# Minibinder mutations against UPF0102 protein CML18_06490

Target, UPF0102 protein CML18_06490 from Alcaligenaceae: MSYASLPKPLSPEQVIRSAQERAIRRRRRKNTTPKTAMPLPFTPVSASQQLGHAAESQACYYVTQHGLCVLARNLKCRAGEIDIVARDQNILVFIEVRCRRNANYGSAAETVGRHKQKRVIRAAQFWLPHLVRRHFKQTPPCRFDIITFNGSRLCWLQDAFRTV

Starting binder: MSVPEKLKEAFEEFMKELEELGVSEEELEEQRKEYKKLKAEMEDLKSESNKKLLLEFSKDYFRDVLEKNRQ

Modelled complex:
């Protein structure tokens, strides 16, 4: 008598990694490269007390104008947080929004630290099963983007970092 | 009623409906494990809006499981 071994369930880290790898392979099959957004002009945000909140709202508007559907905002757990979760067709997109406050000598698009990236990834792992059940039939390909505001200019860096 | 209490109430109703559908004891135990995970996740959340969102997701999950077992 023989029997087949059941596959082990993937860990949250493995699920996210697998989803990101599928997005990379899909781009290769379509013979496209990840698009790195060039800095784009953007209407200045209001002078409100909540500069970070205003930047997040403008980022939501901007990605919507570029065909993404925002699914959720400000998803937090103890281990981390995600500013924006969006859908780009069948790709799940996790977006970190940055405002440069003290950046006379640095690019915010290039300086997301490993600790910050780790927190975004952990929050994505926490929320992924719930997002998939509500918005998808199965775990979709995914990516991690950074949107940076430097003054009134916006830079959207798609596929900005990986889980490993 | 607090959001954690609403989750518990929703789970109890879900389990009652599952039992009425005659699902296996293994399936019932898997759902109890899932509830423990959801409860721990709820306790990990600081924001009331995020707690409410997790409650909505949990109700969607319960509905999907019931629908699957009715077919």
């Amino acid at each position: 008598m023989s029997y087949a071994s059941l596959p082990k369930p993937l860990s949250p880290e493995q699920v996210i990694r697998s989803a990101q790898e599928r997005a990379i392979r899909r781009r290769r099959r379509k013979n496209t490269t990840p698009k790195t957004a060039m800095p784009l002009p953007f209407t200045p945000v209001s002078a409100s007390q909540q500069l970070g909140h205003a930047a997040e709202s403008q980022a939501c508007y901007y990605v919507t104008q570029h065909g993404l559907c925002v699914l959720a905002r400000n998803l937090k757990c103890r281990a981390g947080e995600i500013d924006i979760v969006a859908r780009d067709q069948n790709i799940l997109v996790f977006i970190e929004v940055r405002c440069r406050r003290n950046a006379n000598y640095g690019s915010a698009a290039e300086t997301v630290g490993r600790h910050k990236q780790k927190r975004v990834i952990r929050a994505a792992q926490f929320w992924l099963p719930h997002l998939v059940r509500r918005h998808f039939k199965q775990t979709p390909p995914c990516r991690f983007d950074i949107i940076t505001f430097n003054g009134s200019r916006l830079c959207w860096l798609q596929d900005a970092f990986r889980t490993v | 009623m607090s959001v954690p209490e609403k989750l518990k109430e929703a789970f109890e109703e879900f389990m009652k409906e599952l039992e009425e559908l005659g699902v296996s004891e293994e399936e019932l135990e898997e759902q109890r494990k899932e509830y423990k995970k959801l409860k721990a996740e709820m306790e990990d959340l600081k924001s009331e809006s995020n707690k409410k969102l997790l409650l909505e997701f949990s109700k969607d999950y319960f509905r999907d499981v019931l629908e699957k077992n009715r077919q």

All structures and binding outcomes here are computed predictions, with no experimental measurement behind them.

Trial 1. Relative to the starting binder, the first parent, mutating valine 3 to proline, glutamate 19 to lysine and glutamate 41 to aspartate weakens the predicted interaction. Only Glu41 has steady contacts in the parent, lying against target Phe126 and hydrogen-bonding to target His130. The variant cannot be placed reliably, so the cause is unresolved, and the parent stays.

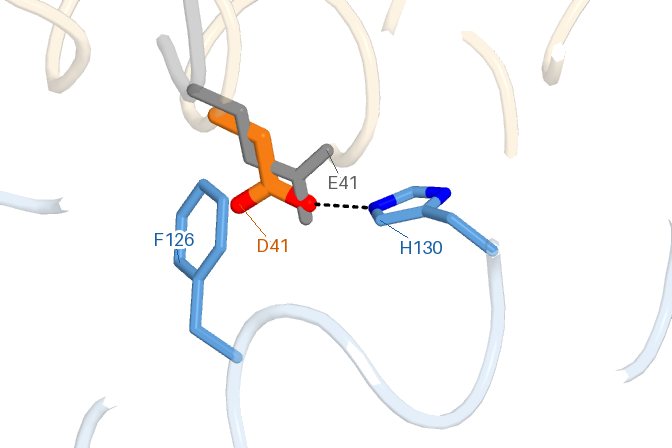
Glutamate 41 to aspartate near target Phe126 and His130, with the old side chain gray, the new one orange and target residues blue. Each close-up shows one of several predicted models, with close polar atoms joined by dashes; a bond that most other predictions lack is treated as absent in the text.

Trial 2. Under leucine 38 to lysine, glutamate 41 to aspartate and leucine 54 to tyrosine, the predicted interface becomes much stronger. Tyr54, in the binder's third helix, keeps leucine's contacts with target Trp127 and His130 and also reaches Phe126. Its broad ring plausibly suits this aromatic patch, although no mutation is isolated. Asp41 still meets Phe126 but loses the hydrogen bond to His130, which residue 38 only grazes before and after. Elsewhere, binder Asp60 gains contact with target Arg133, while binder Glu34 loses its salt bridge to that arginine and Asp44 its hydrogen bond to the target Arg78 backbone. This variant becomes the parent.

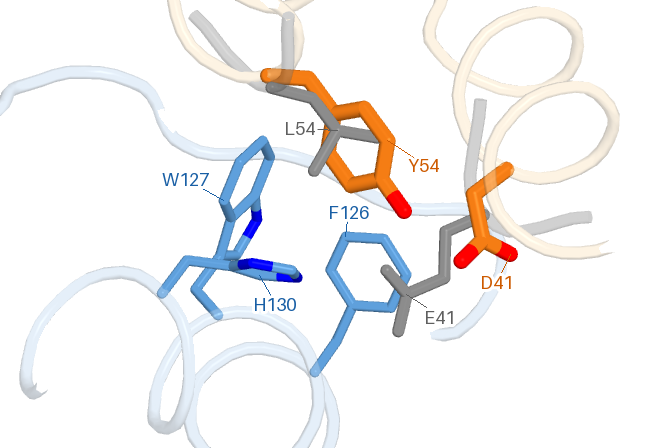
Leucine 54 to tyrosine and glutamate 41 to aspartate, with target Phe126, Trp127 and His130.

Trial 3. With methionine 42 to leucine and aspartate 44 to serine, the predicted interaction suffers greatly. Both sit in the second helix, where residue 42 makes no lasting target contact in either form. Asp44 forms a salt bridge with target Arg78, whereas the short, neutral serine only brushes Arg78 and Phe126. The lost charge pair may contribute but need not explain the whole drop.

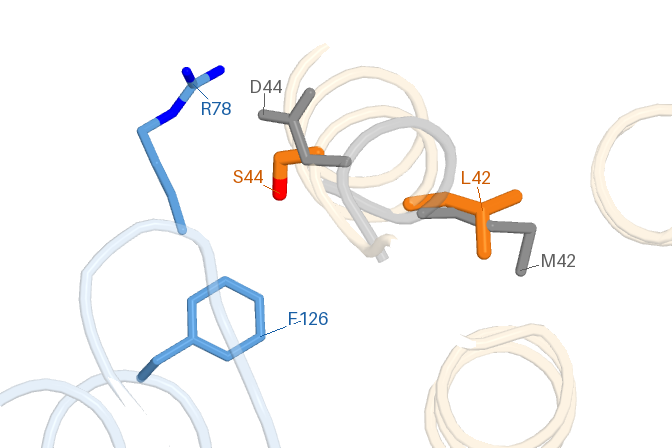
Aspartate 44 to serine and methionine 42 to leucine, with target Arg78 and Phe126.

Trial 4. For phenylalanine 57 to methionine and lysine 59 to alanine, predicted affinity is severely compromised. In the parent's third helix, Phe57 rests against target Trp127, His130 and Arg134, while Lys59 has no steady partner. The variant's binding mode is uncertain, but a flexible methionine may substitute poorly for a flat ring.

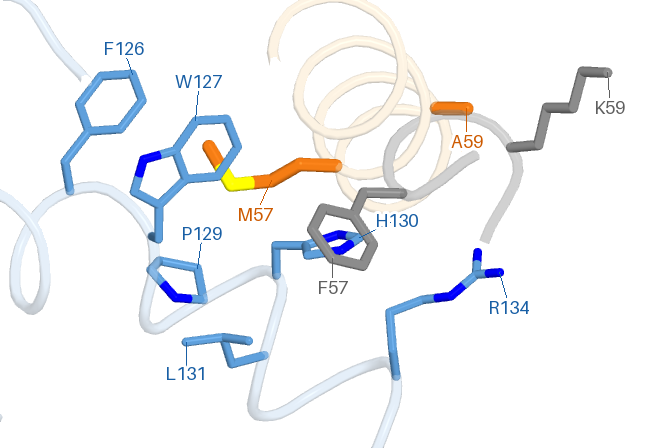
Phenylalanine 57 to methionine and lysine 59 to alanine, with target residues including Trp127, His130 and Arg134.

Trial 5. Against the parent, the variant with aspartate 41 to alanine and phenylalanine 57 to tyrosine loses heavily on predicted affinity. Ala41 still touches target Phe126, and Tyr57 retains target Trp127, His130 and Arg134. These unchanged contacts do not explain the loss.

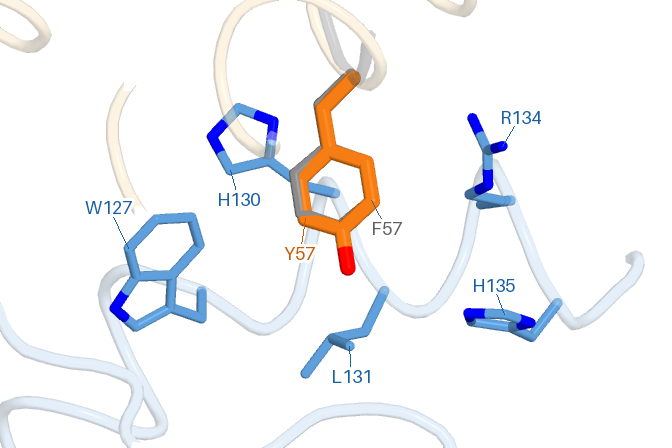
Phenylalanine 57 to tyrosine, with target Trp127, His130, Leu131, Arg134 and His135.

Trial 6. The variant with aspartate 41 to serine and asparagine 50 to glycine is predicted to engage the target far less strongly than the parent. Asp41 adjoins target Phe126, while Asn50 hydrogen-bonds to the backbone of target Asn74 and Lys76 and touches Trp127. No dependable arrangement emerges for the variant. Glycine lacks the amide side chain and may also loosen the third helix.

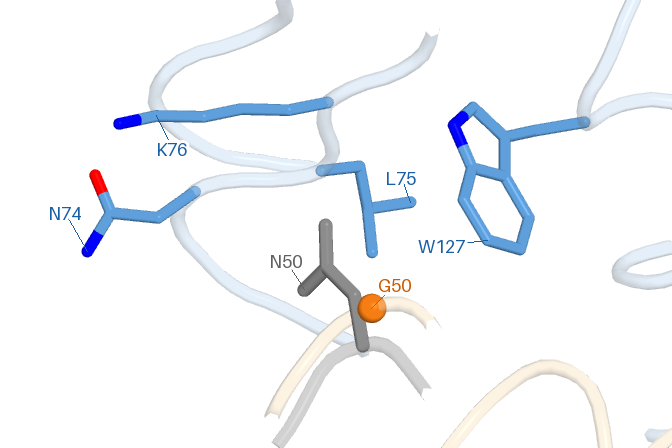
Asparagine 50 to glycine, with target Asn74, Leu75, Lys76 and Trp127.

Trial 7. Relative to the parent, glutamate 19 to lysine, aspartate 44 to serine and lysine 52 to glutamate leave predicted binding about the same. Positions 19 and 52 stay clear of steady contact. Ser44 again gives up the salt bridge to target Arg78, so that bridge appears dispensable in this combination. The parent is retained.

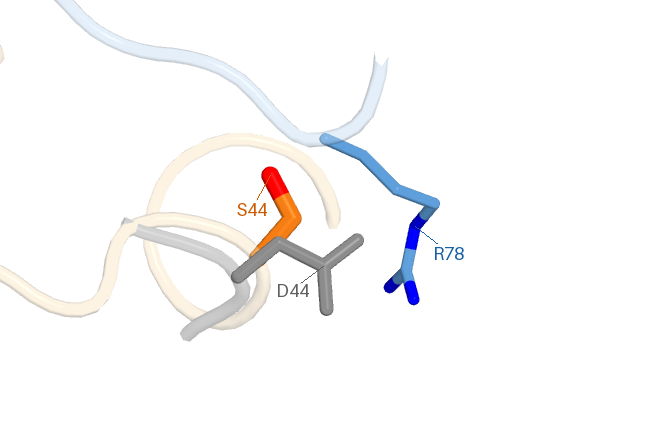
Aspartate 44 to serine, with target Arg78.

Trial 8. Under aspartate 44 to serine, glutamate 56 to aspartate and phenylalanine 57 to isoleucine, the predicted interface becomes much weaker. The parent's Asp44 and Glu56 pair with target Arg78 and Arg134, respectively. The variant has no reliable placement, but because trial 7 tolerates Ser44, suspicion falls on the shorter acid at 56 and the missing ring at 57.

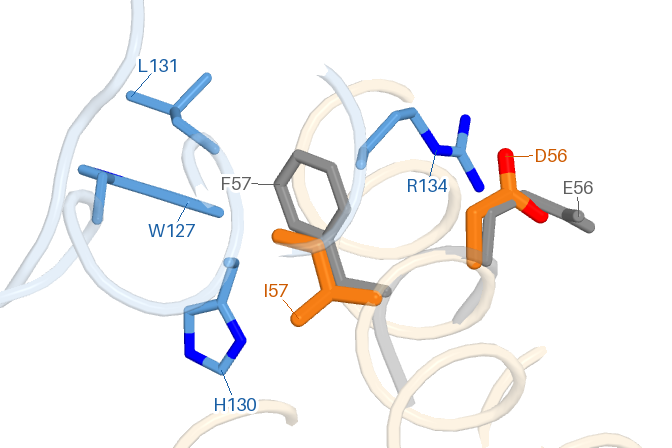
Phenylalanine 57 to isoleucine and glutamate 56 to aspartate, overlaid on the parent's pose, with target Trp127, His130, Leu131 and Arg134.

Trial 9. With glutamate 19 to lysine, methionine 42 to leucine and lysine 51 to arginine, the predicted interaction is essentially unaffected. None of these positions holds a target contact before or after, and the parent stays. Leu42 and Ser44 are thus each tolerated in separate variants, leaving their joint loss in trial 3 unexplained.

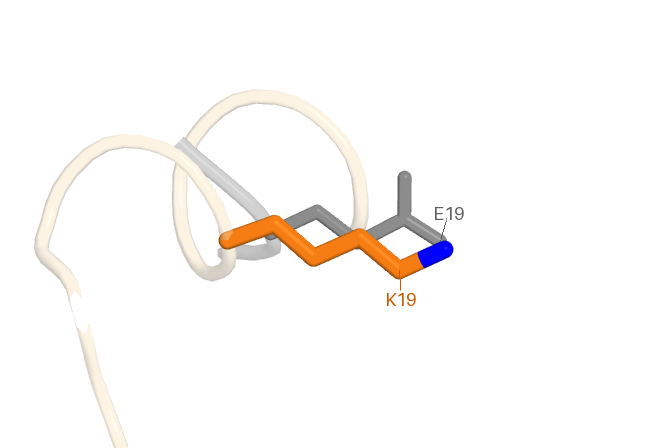
Glutamate 19 to lysine, with no target residue close enough to draw.

Trial 10. For lysine 51 to arginine and lysine 59 to valine, predicted affinity is improved. Neither third-helix position touches the target steadily in either design, so contacts do not account for the gain. Arg51 also appears in the neutral trial 9, which hints at an indirect effect of Val59 without isolating it. Both mutations carry forward into the new parent.

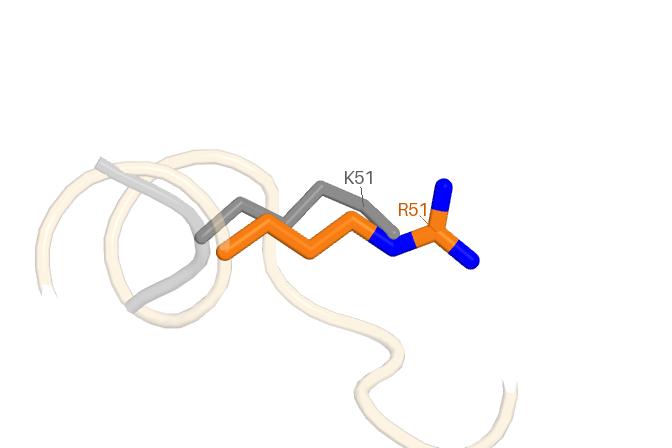
Lysine 51 to arginine, with no target residue close enough to draw.

Trial 11. Against the new parent, the variant with aspartate 41 to glutamate, asparagine 50 to lysine and phenylalanine 57 to asparagine loses badly on predicted affinity. Its position on the target is uncertain. The mutations alter a contact with target Phe126, remove the amide that bonds to the target backbone, and put a small polar group in place of the ring beside target Trp127. Any could contribute.

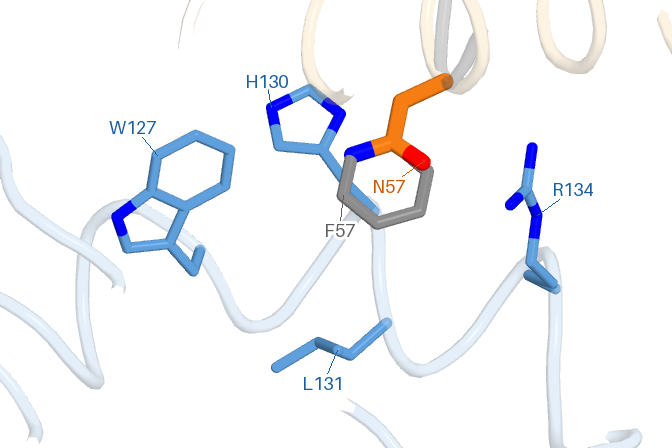
Phenylalanine 57 to asparagine, overlaid on the parent's pose, with target Trp127, His130, Leu131 and Arg134.

Trial 12. The variant with glutamate 56 to valine and tyrosine 61 to tryptophan is expected to engage the target far less strongly than the parent. Valine cannot reproduce Glu56's salt bridge to target Arg134, and tryptophan may be too bulky where Tyr61 lies along target Arg133. Both are inferences, since the modelled complex is unreliable.

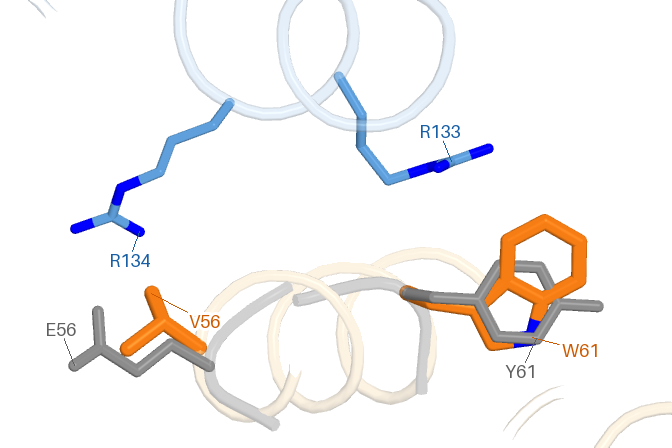
Tyrosine 61 to tryptophan and glutamate 56 to valine, with target Arg133 and Arg134.

Trial 13. Relative to the parent, aspartate 44 to serine, tyrosine 54 to serine and phenylalanine 57 to leucine make the predicted interaction much weaker. No clear binding mode results. Besides the acid facing target Arg78, the variant lacks both rings that cover target Trp127 and His130, probably the greater cost.

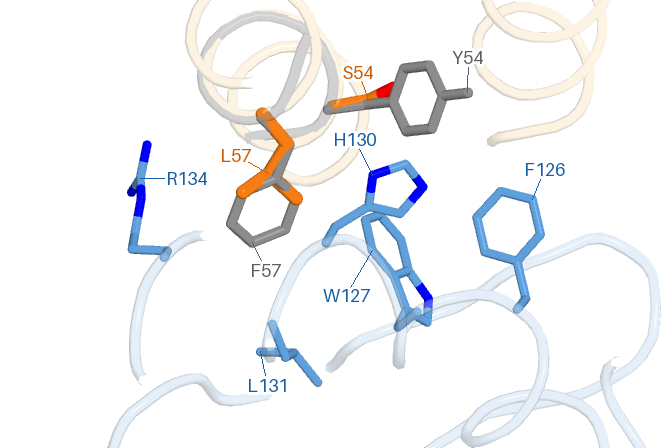
Phenylalanine 57 to leucine and tyrosine 54 to serine, overlaid on the parent's pose, with target Phe126, Trp127, His130, Leu131 and Arg134.

Trial 14. Under leucine 53 to asparagine, phenylalanine 57 to tyrosine and tyrosine 61 to methionine, the predicted interface becomes far weaker. The parent's Leu53 only skims target Leu75 and Arg134, while Tyr61 meets target Arg133. The variant's contacts cannot be trusted, but Tyr57 recurs from trial 5, suggesting that its added hydroxyl may be unwelcome.

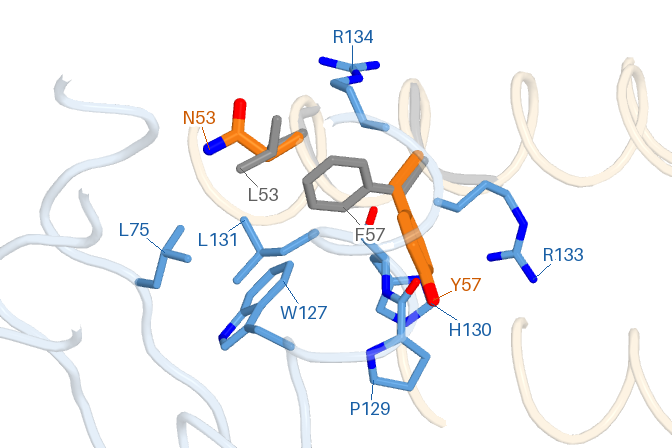
Phenylalanine 57 to tyrosine and leucine 53 to asparagine, overlaid on the parent's pose, with target residues including Leu75, Trp127, His130 and Arg134.

Trial 15. With glutamate 56 to leucine and phenylalanine 57 to tryptophan, the predicted interaction suffers severely. Both parent residues contact target Arg134, and the variant finds no well-defined placement. Leucine removes the complementary charge, and the larger ring may fit poorly between target Trp127, His130 and Arg134.

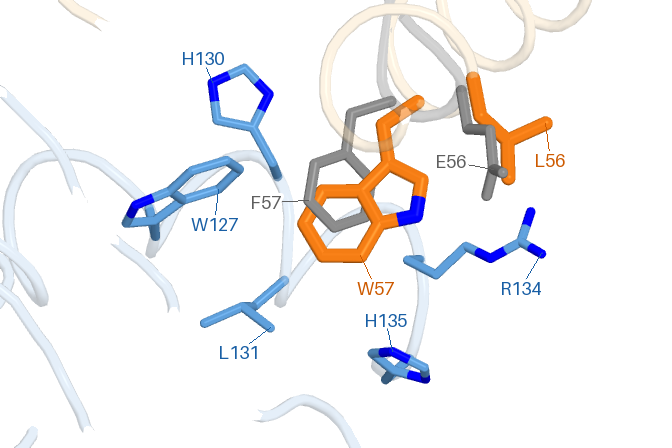
Phenylalanine 57 to tryptophan and glutamate 56 to leucine, with target Trp127, His130, Leu131, Arg134 and His135.

Trial 16. For asparagine 50 to aspartate and phenylalanine 57 to glutamine, predicted affinity is sharply compromised. The variant's geometry is uncertain. Unlike asparagine, aspartate's side chain cannot donate a hydrogen bond to the target backbone around Asn74 and Lys76, and glutamine offers no ring to target Trp127 and His130.

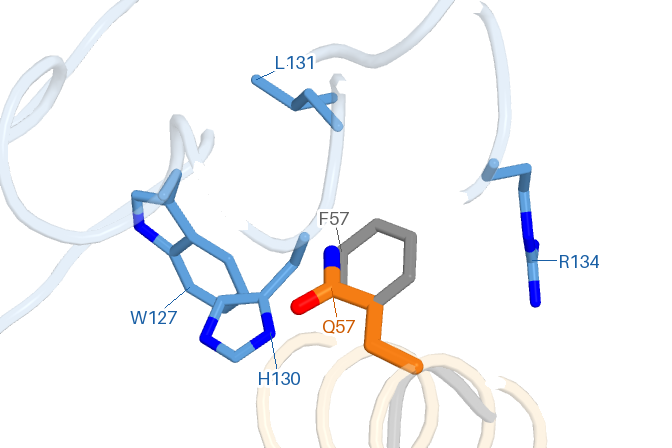
Phenylalanine 57 to glutamine, overlaid on the parent's pose, with target Trp127, His130, Leu131 and Arg134.

Trial 17. Against the parent, the variant with tyrosine 54 to phenylalanine and tyrosine 61 to tryptophan loses by a wide margin on predicted affinity. It removes the hydroxyl from the ring facing target Phe126, Trp127 and His130 and enlarges the ring beside target Arg133. The complex is poorly defined, and Trp61 also accompanies the loss in trial 12, so the hydroxyl's importance remains open.

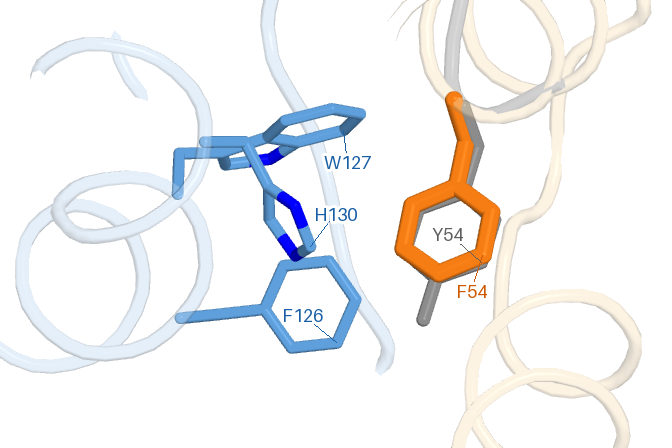
Tyrosine 54 to phenylalanine, with target Phe126, Trp127 and His130.

The best design overall comes from trial 10 and carries Lys38, Asp41, Arg51, Tyr54 and Val59. It has a confidently modelled interface and is predicted to bind far better than the starting binder.

Final binder: MSVPEKLKEAFEEFMKELEELGVSEEELEEQRKEYKKKKADMEDLKSESNRKLYLEFSVDYFRDVLEKNRQ

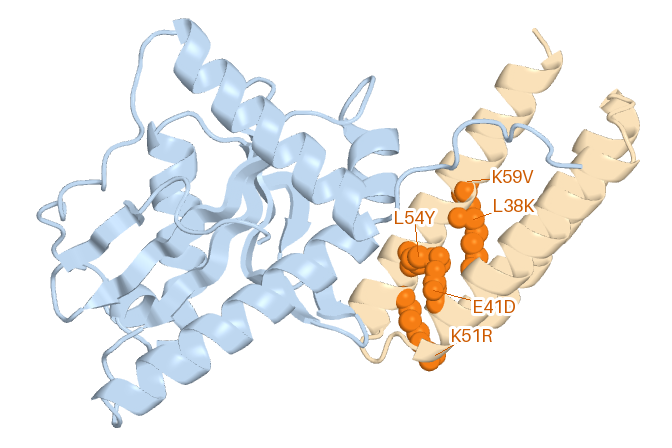
The final complex, with the target pale blue, the binder pale orange and side chains that differ from the start as orange spheres.

The predictions favor a binder that covers the target's helical Phe126, Trp127 and His130 with tyrosine at 54 and phenylalanine at 57, flanked by Asp41 and the nonpolar loop residue Leu45, which also reaches target Cys77. They favor an amide at 50 for the backbone of target Asn74 and Lys76. Acidic Glu56 and Asp60 pair with target Arg134, while Asp60, Tyr61 and Asp64 lie against target Arg133. The bridge from Asp44 to target Arg78 seems more negotiable.

The predictions disfavor replacing Phe57, since every substitute tried, whether aromatic, aliphatic or polar, accompanies a large loss. Replacing Asn50, Glu56, Tyr54 or Tyr61 fares similarly, as does combining Leu42 with Ser44. Every trial changes several residues, so these preferences remain inferences about individual positions.